A surface made mostly of leucine, isoleucine, valine, alanine and aromatic rings poses an awkward problem for a binder. It offers plenty of nonpolar area to bury, but few charges or hydrogen-bonding groups to fix a partner in one orientation, so much depends on shape. The site here, on the epoxide hydrolase EphH from Mycobacterium tuberculosis, was of this kind, formed mainly by helices with a few loop residues.

Target sequence: MSSAVLADHVERQLDELGWETSHIVGNSLGGWVAFELERRGRARSVTGIAPAGGWTRWSPVKFEVIAKFIAGAPILAVAHILGQRALRLPFSRLLATLPISATPDGVSERELSGIIDDAAHCPAYFQLLVKALVLPGLQELEHTAVPSHVVLCEQDRVVPPSRFSRHFTDSLPAGHRLTVLDGVGHVPMFEAPGRITELITSFIEECCPHVRAS

The starting design was a 93-residue minibinder that met the site with two helices: HELADRARQRELYDDVMRKVMKKNRDFKEMLRREMQSMIDDPDDSEEGRREKERRAAAILEKAEQVARDIFDDLMEYARDMIALEEEMERRRG

Co-folded model of the target and the binder:
């Protein structure tokens, strides 16, 4: 499983819908896939929310992300062995939310239960990590032909803005937009759904010349 | 030459996967033994909660050690892959 394989799958979905292009939004790995789809000519605009893939093949920031995922592997093991009973452990909310939200209470009980369930069902985790270690990140960003928006999350512990914006800002054409969303973690839809929705919709409306009041 | 290089690349991958998966499996086995008794302990007292916290902290320390060991395995794999690629380039010219 790689970003290219995920992009192939999404491209098939677009073909089934009859959409040659669309406005594409993705968070984390989904952001990586969104930029890959733009490279394939399937995007009218791209919004990456805390996007992954902001590195070169052997860059230090990739190894930093890999280290964080390795540190998370024991947490996945706990979720796999215990399922929902993992929530009965001391520190369980804190540990489950570290890669997700700025604070542990930024995620509801129902959302936390879903996070544990997802963590318990990661069968290819180490295969994906080892493959990611030797593969490059996003390439050819300088050839991005559509409006692009990178949204970074100020309190993101997975891809912090200070170290992970550089590949995008160095590579994307000068017309790209970069926003740092204050007070939220890696998945801002949990903590600030209204704010992230406004960022997404306002960018699309500003960049789509045929979206006008009739 | 290319068949030998591919065989060496596959050997490096298989070796790191074996090491990493063994460490993960060993950690899971330790978890299974230790966590059942901790989770099912009915002691709701302040003392009982502190004991569960202390045992959880010890498990976290072990988890950190396992994560460091796995990271070292992956860094060795990355270094070996880089060295192999440099050798392949030298043979081209």
């Amino acid at each position: 499983m790689s970003s290219a394989v995920l992009a192939d799958h999404v491209e098939r979905q677009l073909d089934e819908l009859g959409w040659e292009t669309s406005h594409i939004v993705g968070n984390s790995l989904g952001g990586w896939v969104a930029f890959e789809l733009e490279r394939r000519g399937r995007a009218r605009s791209v919004t990456g929310i805390a996007p992954a893939g902001g590195w070169t093949r052997w860059s230090p920031v990739k190894f930093e992300v890999i280290a964080k995922f390795i540190a998370g592997a024991p947490i996945l093991a706990v979720a796999h062995i215990l399922g929902q009973r993992a929530l009965r452990l001391p520190f369980s909310r804190l540990l489950a939310t570290l890669p997700i939200s700025a604070t542990p209470d930024g995620v509801s009980e129902r959302e936390l239960s879903g996070i544990i369930d997802d963590a318990a069902h990661c069968p290819a985790y180490f295969q994906l990590l080892v493959k990611a270690l030797v593969l490059p990140g996003l390439q050819e960003l300088e050839h991005t032909a559509v409006p692009s928006h990178v949204v970074l999350c100020e309190q993101d512990r997975v891809v912090p803005p200070s170290r992970f914006s550089r590949h995008f800002t160095d590579s994307l054409p000068a017309g790209h937009r970069l926003t740092v969303l204050d007070g939220v973690g890696h998945v801002p839809m949990f903590e600030a759904p209204g704010r992230i929705t406004e960022l997404i919709t306002s960018f699309i409306e500003e960049c789509c010349p045929h979206v006008r009041a009739s | 030459h290319e068949l030998a290089d591919r065989a060496r690349q596959r050997e490096l991958y298989d070796d790191v996967m074996r090491k990493v998966m063994k460490k993960n499996r060993d950690f899971k086995e330790m978890l299974r033994r230790e966590m059942q008794s901790m989770i099912d302990d009915p002691d709701d007292s302040e003392e009982g909660r502190r004991e569960k916290e202390r045992r959880a902290a010890a498990i976290l320390e072990k988890a950190e050690q396992v994560a460091r060991d796995i990271f070292d395995d992956l860094m060795e794999y990355a270094r070996d892959m880089i060295a192999l690629e440099e050798e392949m380039e030298r043979r081209r010219g």

All structures and binding outcomes described here were predicted by computer, and none came from an assay. Each variant was made from the working design, the best one up to that point, and compared with it.

## Variant 1: M17K and E53M

Met17, on the binder's first helix, lay against target Gln127 and Val130, while Glu53, on the second, touched target Pro90. With M17K and E53M, computed binding went down. The variant could not be placed reliably on the target. Putting a charge beside a valine may have been costly, but the two mutations were not tested separately.

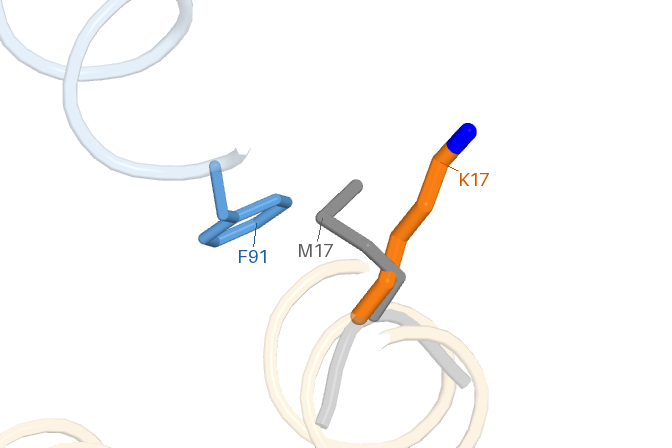
M17K near target Phe91, with the old binder laid onto the new pose, the old side chain in gray, the new one in orange and the target residue in blue. These views use one predicted model apiece and draw its polar contacts as dashes; only those that persist from model to model count as bonds in the text.

## Variant 2: Y13E, F27V, E53V and I70Y

Binder Tyr13 touched target Val130, Phe27 met target Pro74 and Ala77, and Glu53 met target Pro90. The binder's Ile70 rested on the target's own Ile70 and Phe126. Mutating all four put the variant behind in the prediction. No trustworthy arrangement emerged, though trading two interface rings for a charge and a small branch plausibly removed useful nonpolar surface.

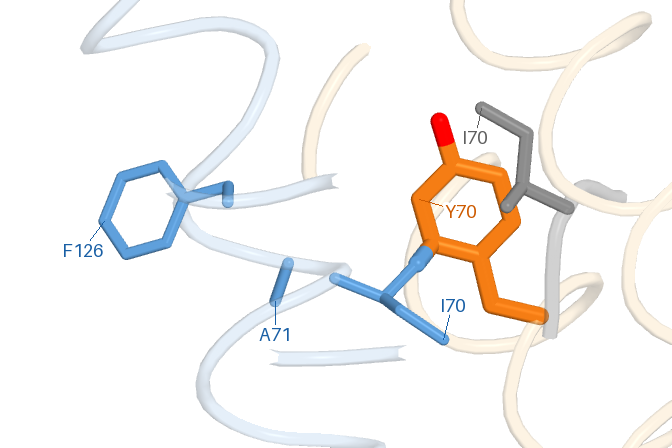
I70Y with target Ile70, Ala71 and Phe126.

## Variant 3: I70G

I70G alone removed the second-helix side chain that touched target Ile70 and Phe126. Computed binding rose sharply, and this became the working design.

Gly70 only grazed target Ala67 and Ile70, and the whole binder shifted. Its Tyr13 and Met17 gained target Leu133, and its Val20 moved from target Phe126 to Ile70. Binder Asn24 and Phe27 lost target Phe126 and Ala77, respectively. Since glycine offers little surface and usually destabilizes a helix, the gain probably came from the new seating.

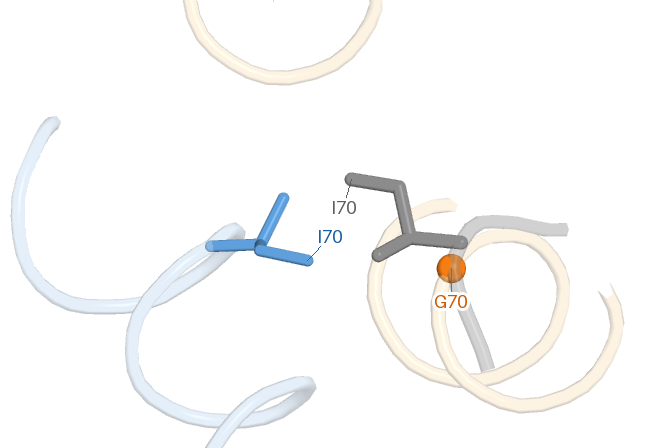
I70G beside target Ile70, with the old binder laid onto the new pose.

## Variant 4: I39F and L74I

In the shifted pose, binder Ile39 sat against target Leu82, Arg85 and Leu89, and binder Leu74 against target Phe63, Ile66 and Ala67. I39F with L74I came out far behind in the prediction, with no dependable pose. Both positions stayed nonpolar, which suggests a problem of shape: either the bulkier ring or the branch closer to the backbone might have fitted poorly.

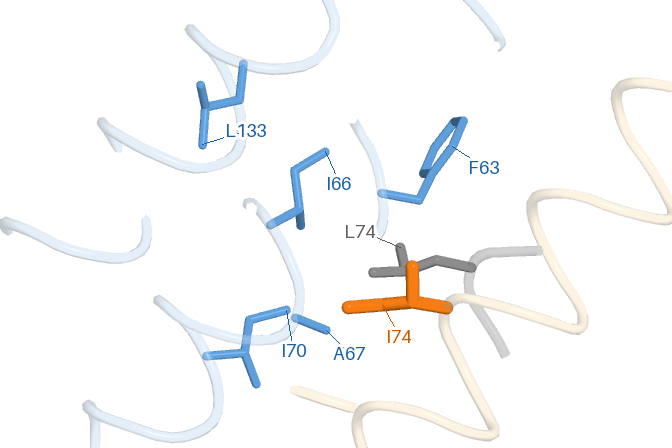
L74I among target Phe63, Ile66, Ala67, Ile70 and Leu133.

## Variant 5: Y13F, M21A, L60M and V66E

On the binder's first helix, Tyr13 touched target Leu133 and Val134, and Met21 touched target Phe126. On its second, Leu60 met target Leu95, and Val66 met target Ala71. The four mutations left computed binding about level and were not kept.

Phe13 added target Val130, and Met60 added target Leu94 and Leu98. However, Ala21 had no lasting contact, and Glu66 only brushed target Ala71. Gains and losses may have cancelled.

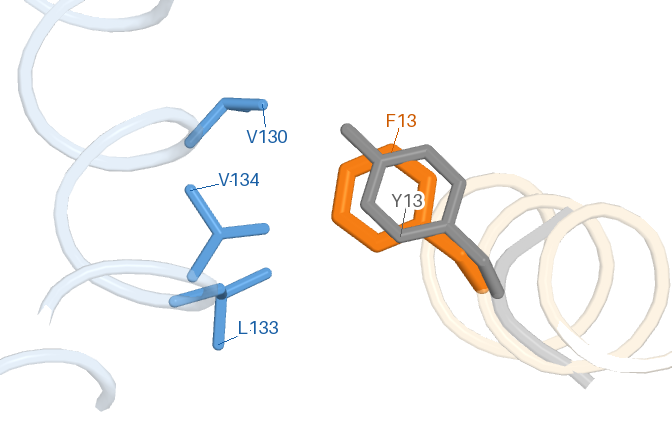
Y13F with target Val130, Leu133 and Val134.

## Variant 6: A67P

Binder Ala67, in the second helix, lightly touched target Ala67 and Ala71. A67P made no real difference to computed binding and was set aside. The proline sat more firmly on target Ala71, but other contacts were reshuffled: binder Tyr13 and Met17 lost target Leu133, and Met21 exchanged target Phe126 for Gln127. Those changes perhaps offset the local gain.

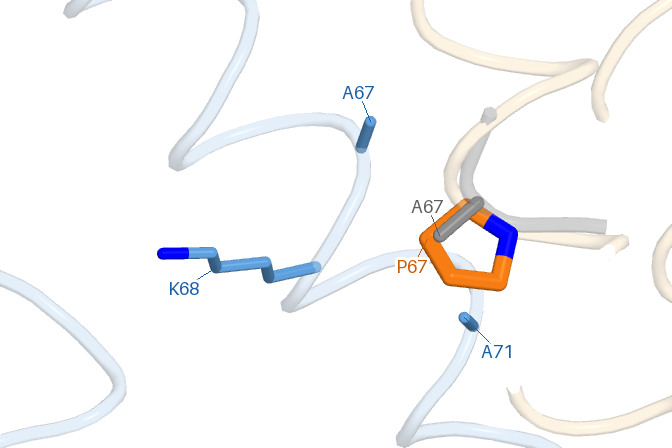
A67P with target Ala67, Lys68 and Ala71.

## Variant 7: Y13N, E53L, M75N and E85L

Binder Tyr13 lay on target Leu133 and Val134, and Met75 on target Pro60 and Phe63. Binder Glu85 formed a salt bridge with target Arg57, while Glu53 no longer had a regular partner. When all four were mutated, computed binding fell steeply.

The binder adopted a different pose, with Asn13 on target Leu82, Leu53 on target Trp58 and Pro60, and Asn75 and Leu85 without stable contacts. Losing two nonpolar side chains and a charge pair together probably undermined the earlier arrangement.

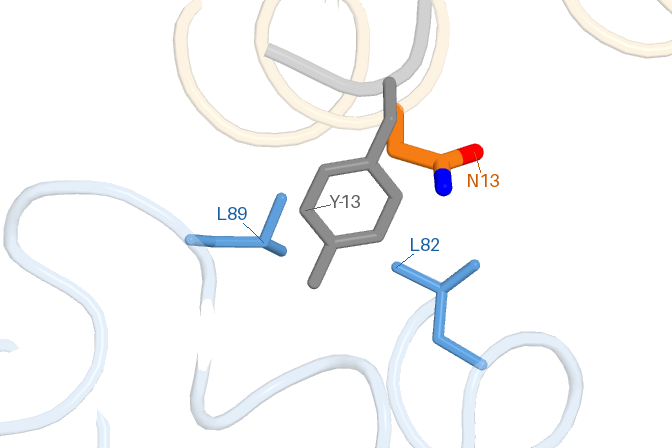
Y13N near target Leu82 and Leu89, with the old binder laid onto the new pose.

## Variant 8: M35F and Y77W

Binder Met35 touched target Leu82 and Leu89, and Tyr77 touched the target's loop residue Trp58. M35F with Y77W finished about even in the prediction, so the working design stood.

Phe35 added target Val78 and Phe91, and Trp77 added target Phe63, Leu133 and Val134. Meanwhile binder Tyr13 and Met17 lost target Leu133, and Met21 lost target Phe126. The larger rings may have redistributed the packing without improving it overall.

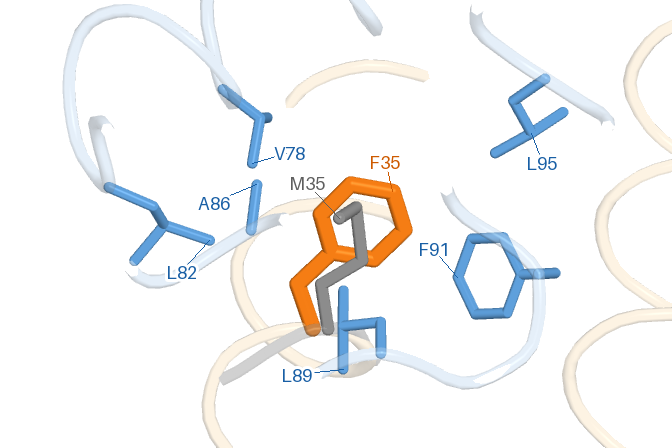
M35F among target Val78, Leu82, Leu89 and Phe91.

## Variant 9: M21V

M21V shortened a first-helix side chain that rested on target Phe126. The variant came out ahead in the prediction and was carried forward. Val21 only skimmed that ring, but binder Asn24 regained contact with it. A compact side chain may have made room for its neighbor, although the still smaller alanine had brought no net gain among the mutations of variant 5.

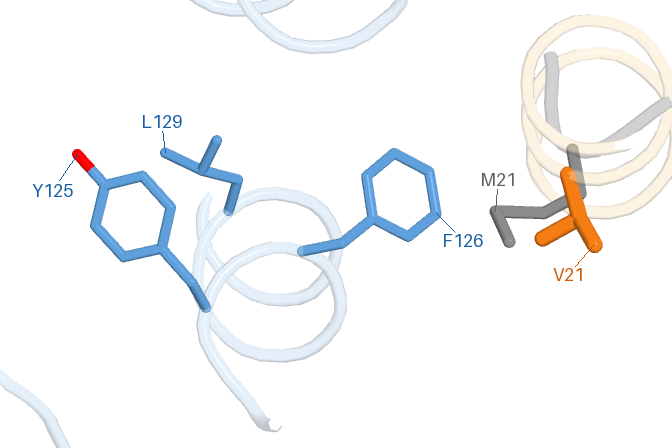
M21V with target Tyr125, Phe126 and Leu129.

## Variant 10: Y13F, N24Q, K28Q and G70I

Binder Tyr13 touched target Leu133 and Val134. Binder Asn24 hydrogen-bonded to the backbone of target Ile70 and touched target Pro74 and Phe126. Binder Lys28 also met that proline, and Gly70 grazed target Ala67 and Ile70. Computed binding went up slightly, and all four mutations entered the working design.

Gln24 kept the hydrogen bond and lay against target Ile70 and Pro74. Gln28 retained target Pro74, and Phe13 retained target Leu133. The restored binder Ile70 now covered target Ala67, Ile70 and Ala71, a different patch from its original one. Isoleucine therefore seemed acceptable once the binder had moved, though no single mutation could be credited.

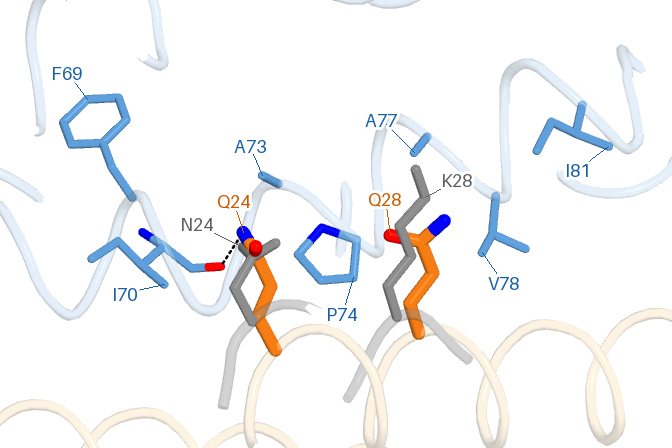
N24Q and K28Q near target Ile70, Ala73, Pro74 and Ala77.

## Variant 11: F71Y

Binder Phe71, in the second helix, contacted target Pro60, Phe63 and Glu64. Adding a hydroxyl through F71Y left computed binding essentially unchanged, and phenylalanine stayed. Tyr71 kept target Phe63 and Glu64 but showed no new hydrogen bond, so the ring probably did most of the work.

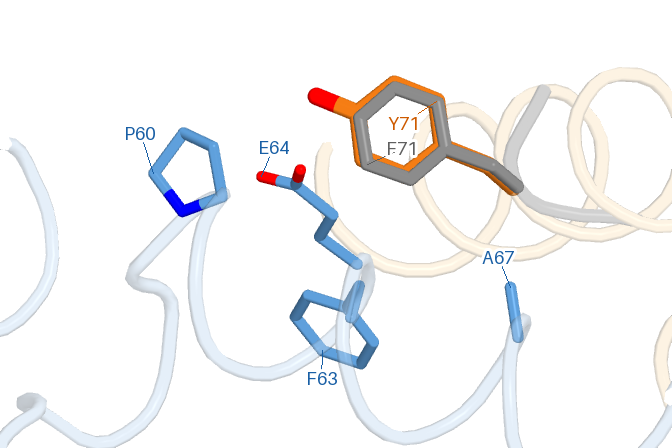
F71Y with target Pro60, Phe63, Glu64 and Ala67.

## Variant 12: M35I, I39L, I70Q and I82F

Binder Met35 and Ile39 together covered target Val78, Leu82, Arg85, Leu89 and Phe91. Binder Ile70 met target Ala67, Ile70 and Ala71, and binder Ile82 met target Trp58. This variant fell far behind in the prediction, and its placement was uncertain. Reshaping both ends of the interface while putting an amide in its nonpolar middle may have disturbed too much at once.

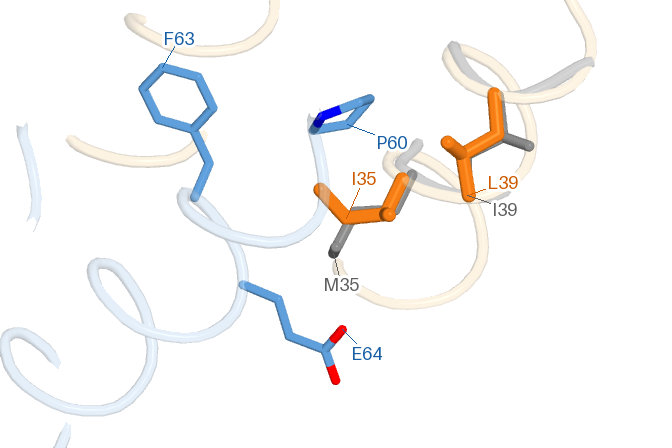
M35I and I39L with target Pro60, Phe63 and Glu64, the old binder laid onto the new pose.

## Variant 13: R32Y, I59V, A67V and L74V

Binder Arg32 touched target Val78, Ile59 touched target Phe91, and Ala67 brushed target Ala67 and Ala71. Binder Leu74 nestled among target Phe63, Ile66, Ala67 and Leu133. Computed binding hardly moved, and none of the mutations was kept.

Tyr32 added target Ile81 and Leu82, Val59 kept target Phe91, and Val67 settled on target Ala67. Val74 reached only target Phe63 and Leu133, so wider coverage in one place perhaps balanced thinner coverage in another.

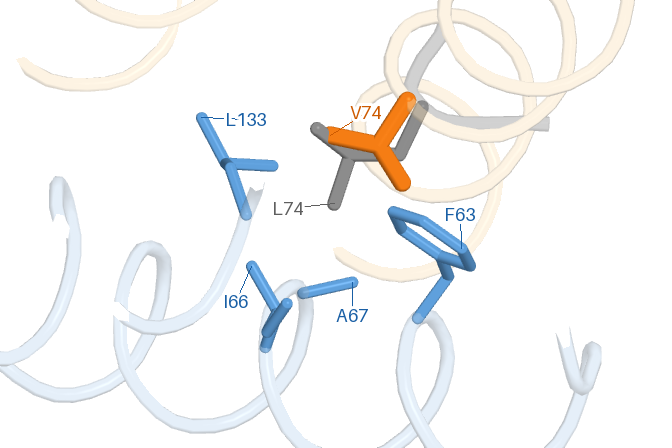
L74V with target Phe63, Ile66, Ala67 and Leu133.

## Variant 14: F71Y and Y77W

Binder Phe71 lay on target Pro60, Phe63 and Glu64, and Tyr77 on target Trp58 alone. Together, F71Y and Y77W edged ahead in the prediction and were both retained.

Tyr71 touched target Phe63 and Glu64, while Trp77 spanned target Trp58, Phe63 and Leu133, the last of which binder Phe13 gave up. Because F71Y alone had been neutral in this same design, the broad indole probably supplied the small gain, possibly with help from the tyrosine.

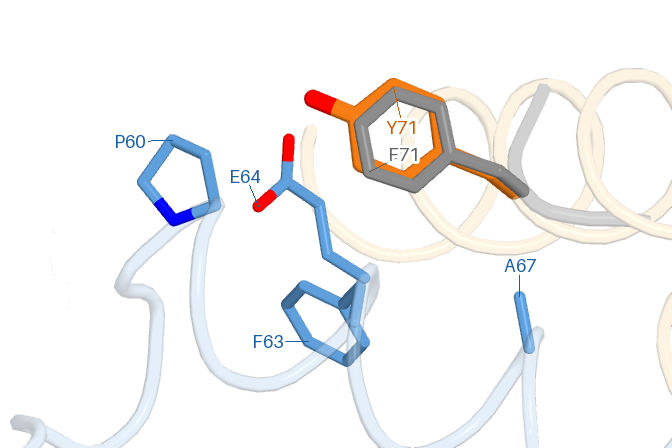
F71Y beside target Pro60, Phe63, Glu64 and Ala67.

## Variant 15: A67P

Binder Ala67 still made only glancing contact with target Ala67 and Ala71. With A67P, computed binding went up, and the mutation joined the working design.

Pro67 pressed against target Ala71. Binder Phe27 gained target Ile75 and Ile39 gained target Ala86, while Met35 lost target Val78 and Leu82. Proline can bend a helix, and a small adjustment may have suited this design better than the one behind variant 6. The local contact, the same in both, did not explain the difference.

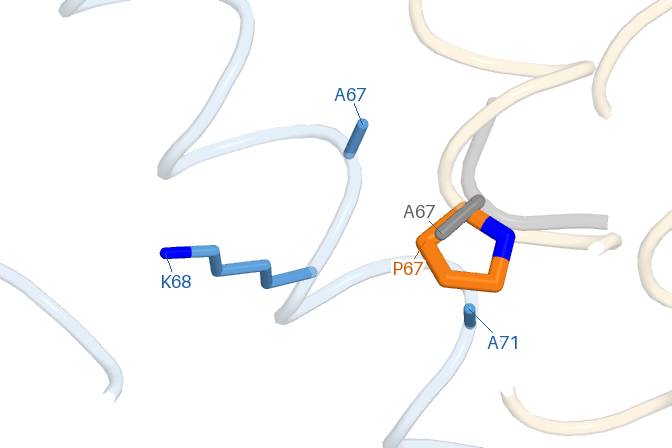
A67P beside target Ala67, Lys68 and Ala71.

## Variant 16: Y71W and I82W

Binder Tyr71 now touched target Pro60, Phe63 and Glu64, and Ile82 touched target Trp58. Placing tryptophan at both positions sent computed binding far down. No reliable pose was available to show why, but one or both indoles may have been too large for the space.

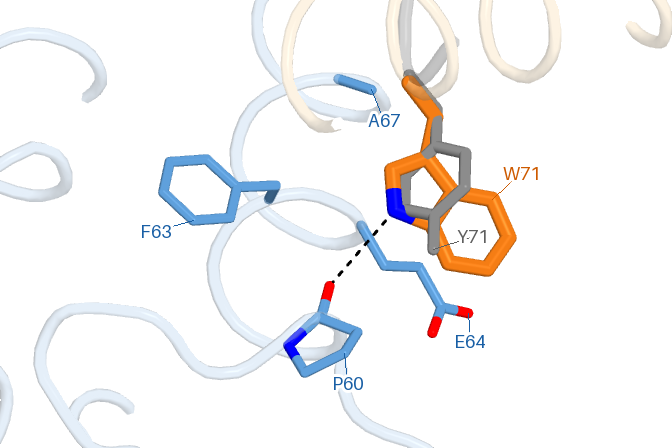
Y71W with target Pro60, Phe63, Glu64 and Ala67.

## The final design and what the predictions favor

The best design was variant 15, which came out far ahead of the start in the prediction and had a confidently modelled interface. It carried Y13F, M21V, N24Q, K28Q, A67P, F71Y and Y77W, with position 70 back at isoleucine.

Final sequence: HELADRARQRELFDDVMRKVVKKQRDFQEMLRREMQSMIDDPDDSEEGRREKERRAAAILEKAEQVPRDIYDDLMEWARDMIALEEEMERRRG

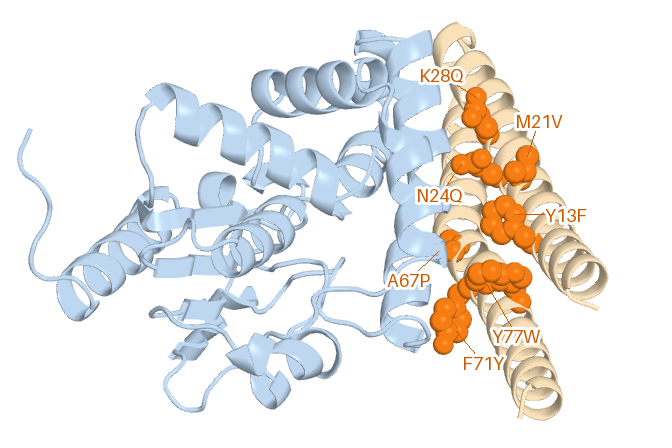
The final complex, with the target in pale blue, the binder in pale orange and the side chains that differ from the start as orange spheres.

The predictions favor a long nonpolar face with a few polar anchors. At one end, binder Tyr71, Leu74, Met75, Trp77 and Ile82 cover the patch around target Trp58, Pro60, Phe63 and Leu133. Tryptophan suits position 77, and either phenylalanine or tyrosine suits 71. At the other end, binder Met35, Ile39, Ile59 and Leu60 supply aliphatic surface around target Leu89 and Phe91.

In the middle, the predictions favor a compact valine at binder position 21 and, in the final setting, proline at 67, with Phe27, Leu31 and Ile70 lying along the target's stretch from Ala67 to Val78. The anchors are an amide at binder position 24, bonded to the backbone of target Ile70, and binder Glu85, paired with target Arg57.

The changes to avoid are less certain, because every losing variant combined mutations. The suspects are charged or amide side chains at binder positions 13, 17, 70 and 75, larger rings at 39, 71 and 82, and loss of the salt bridge. Extra contacts alone did not reliably raise computed binding, and a mutation's effect could depend on the design around it.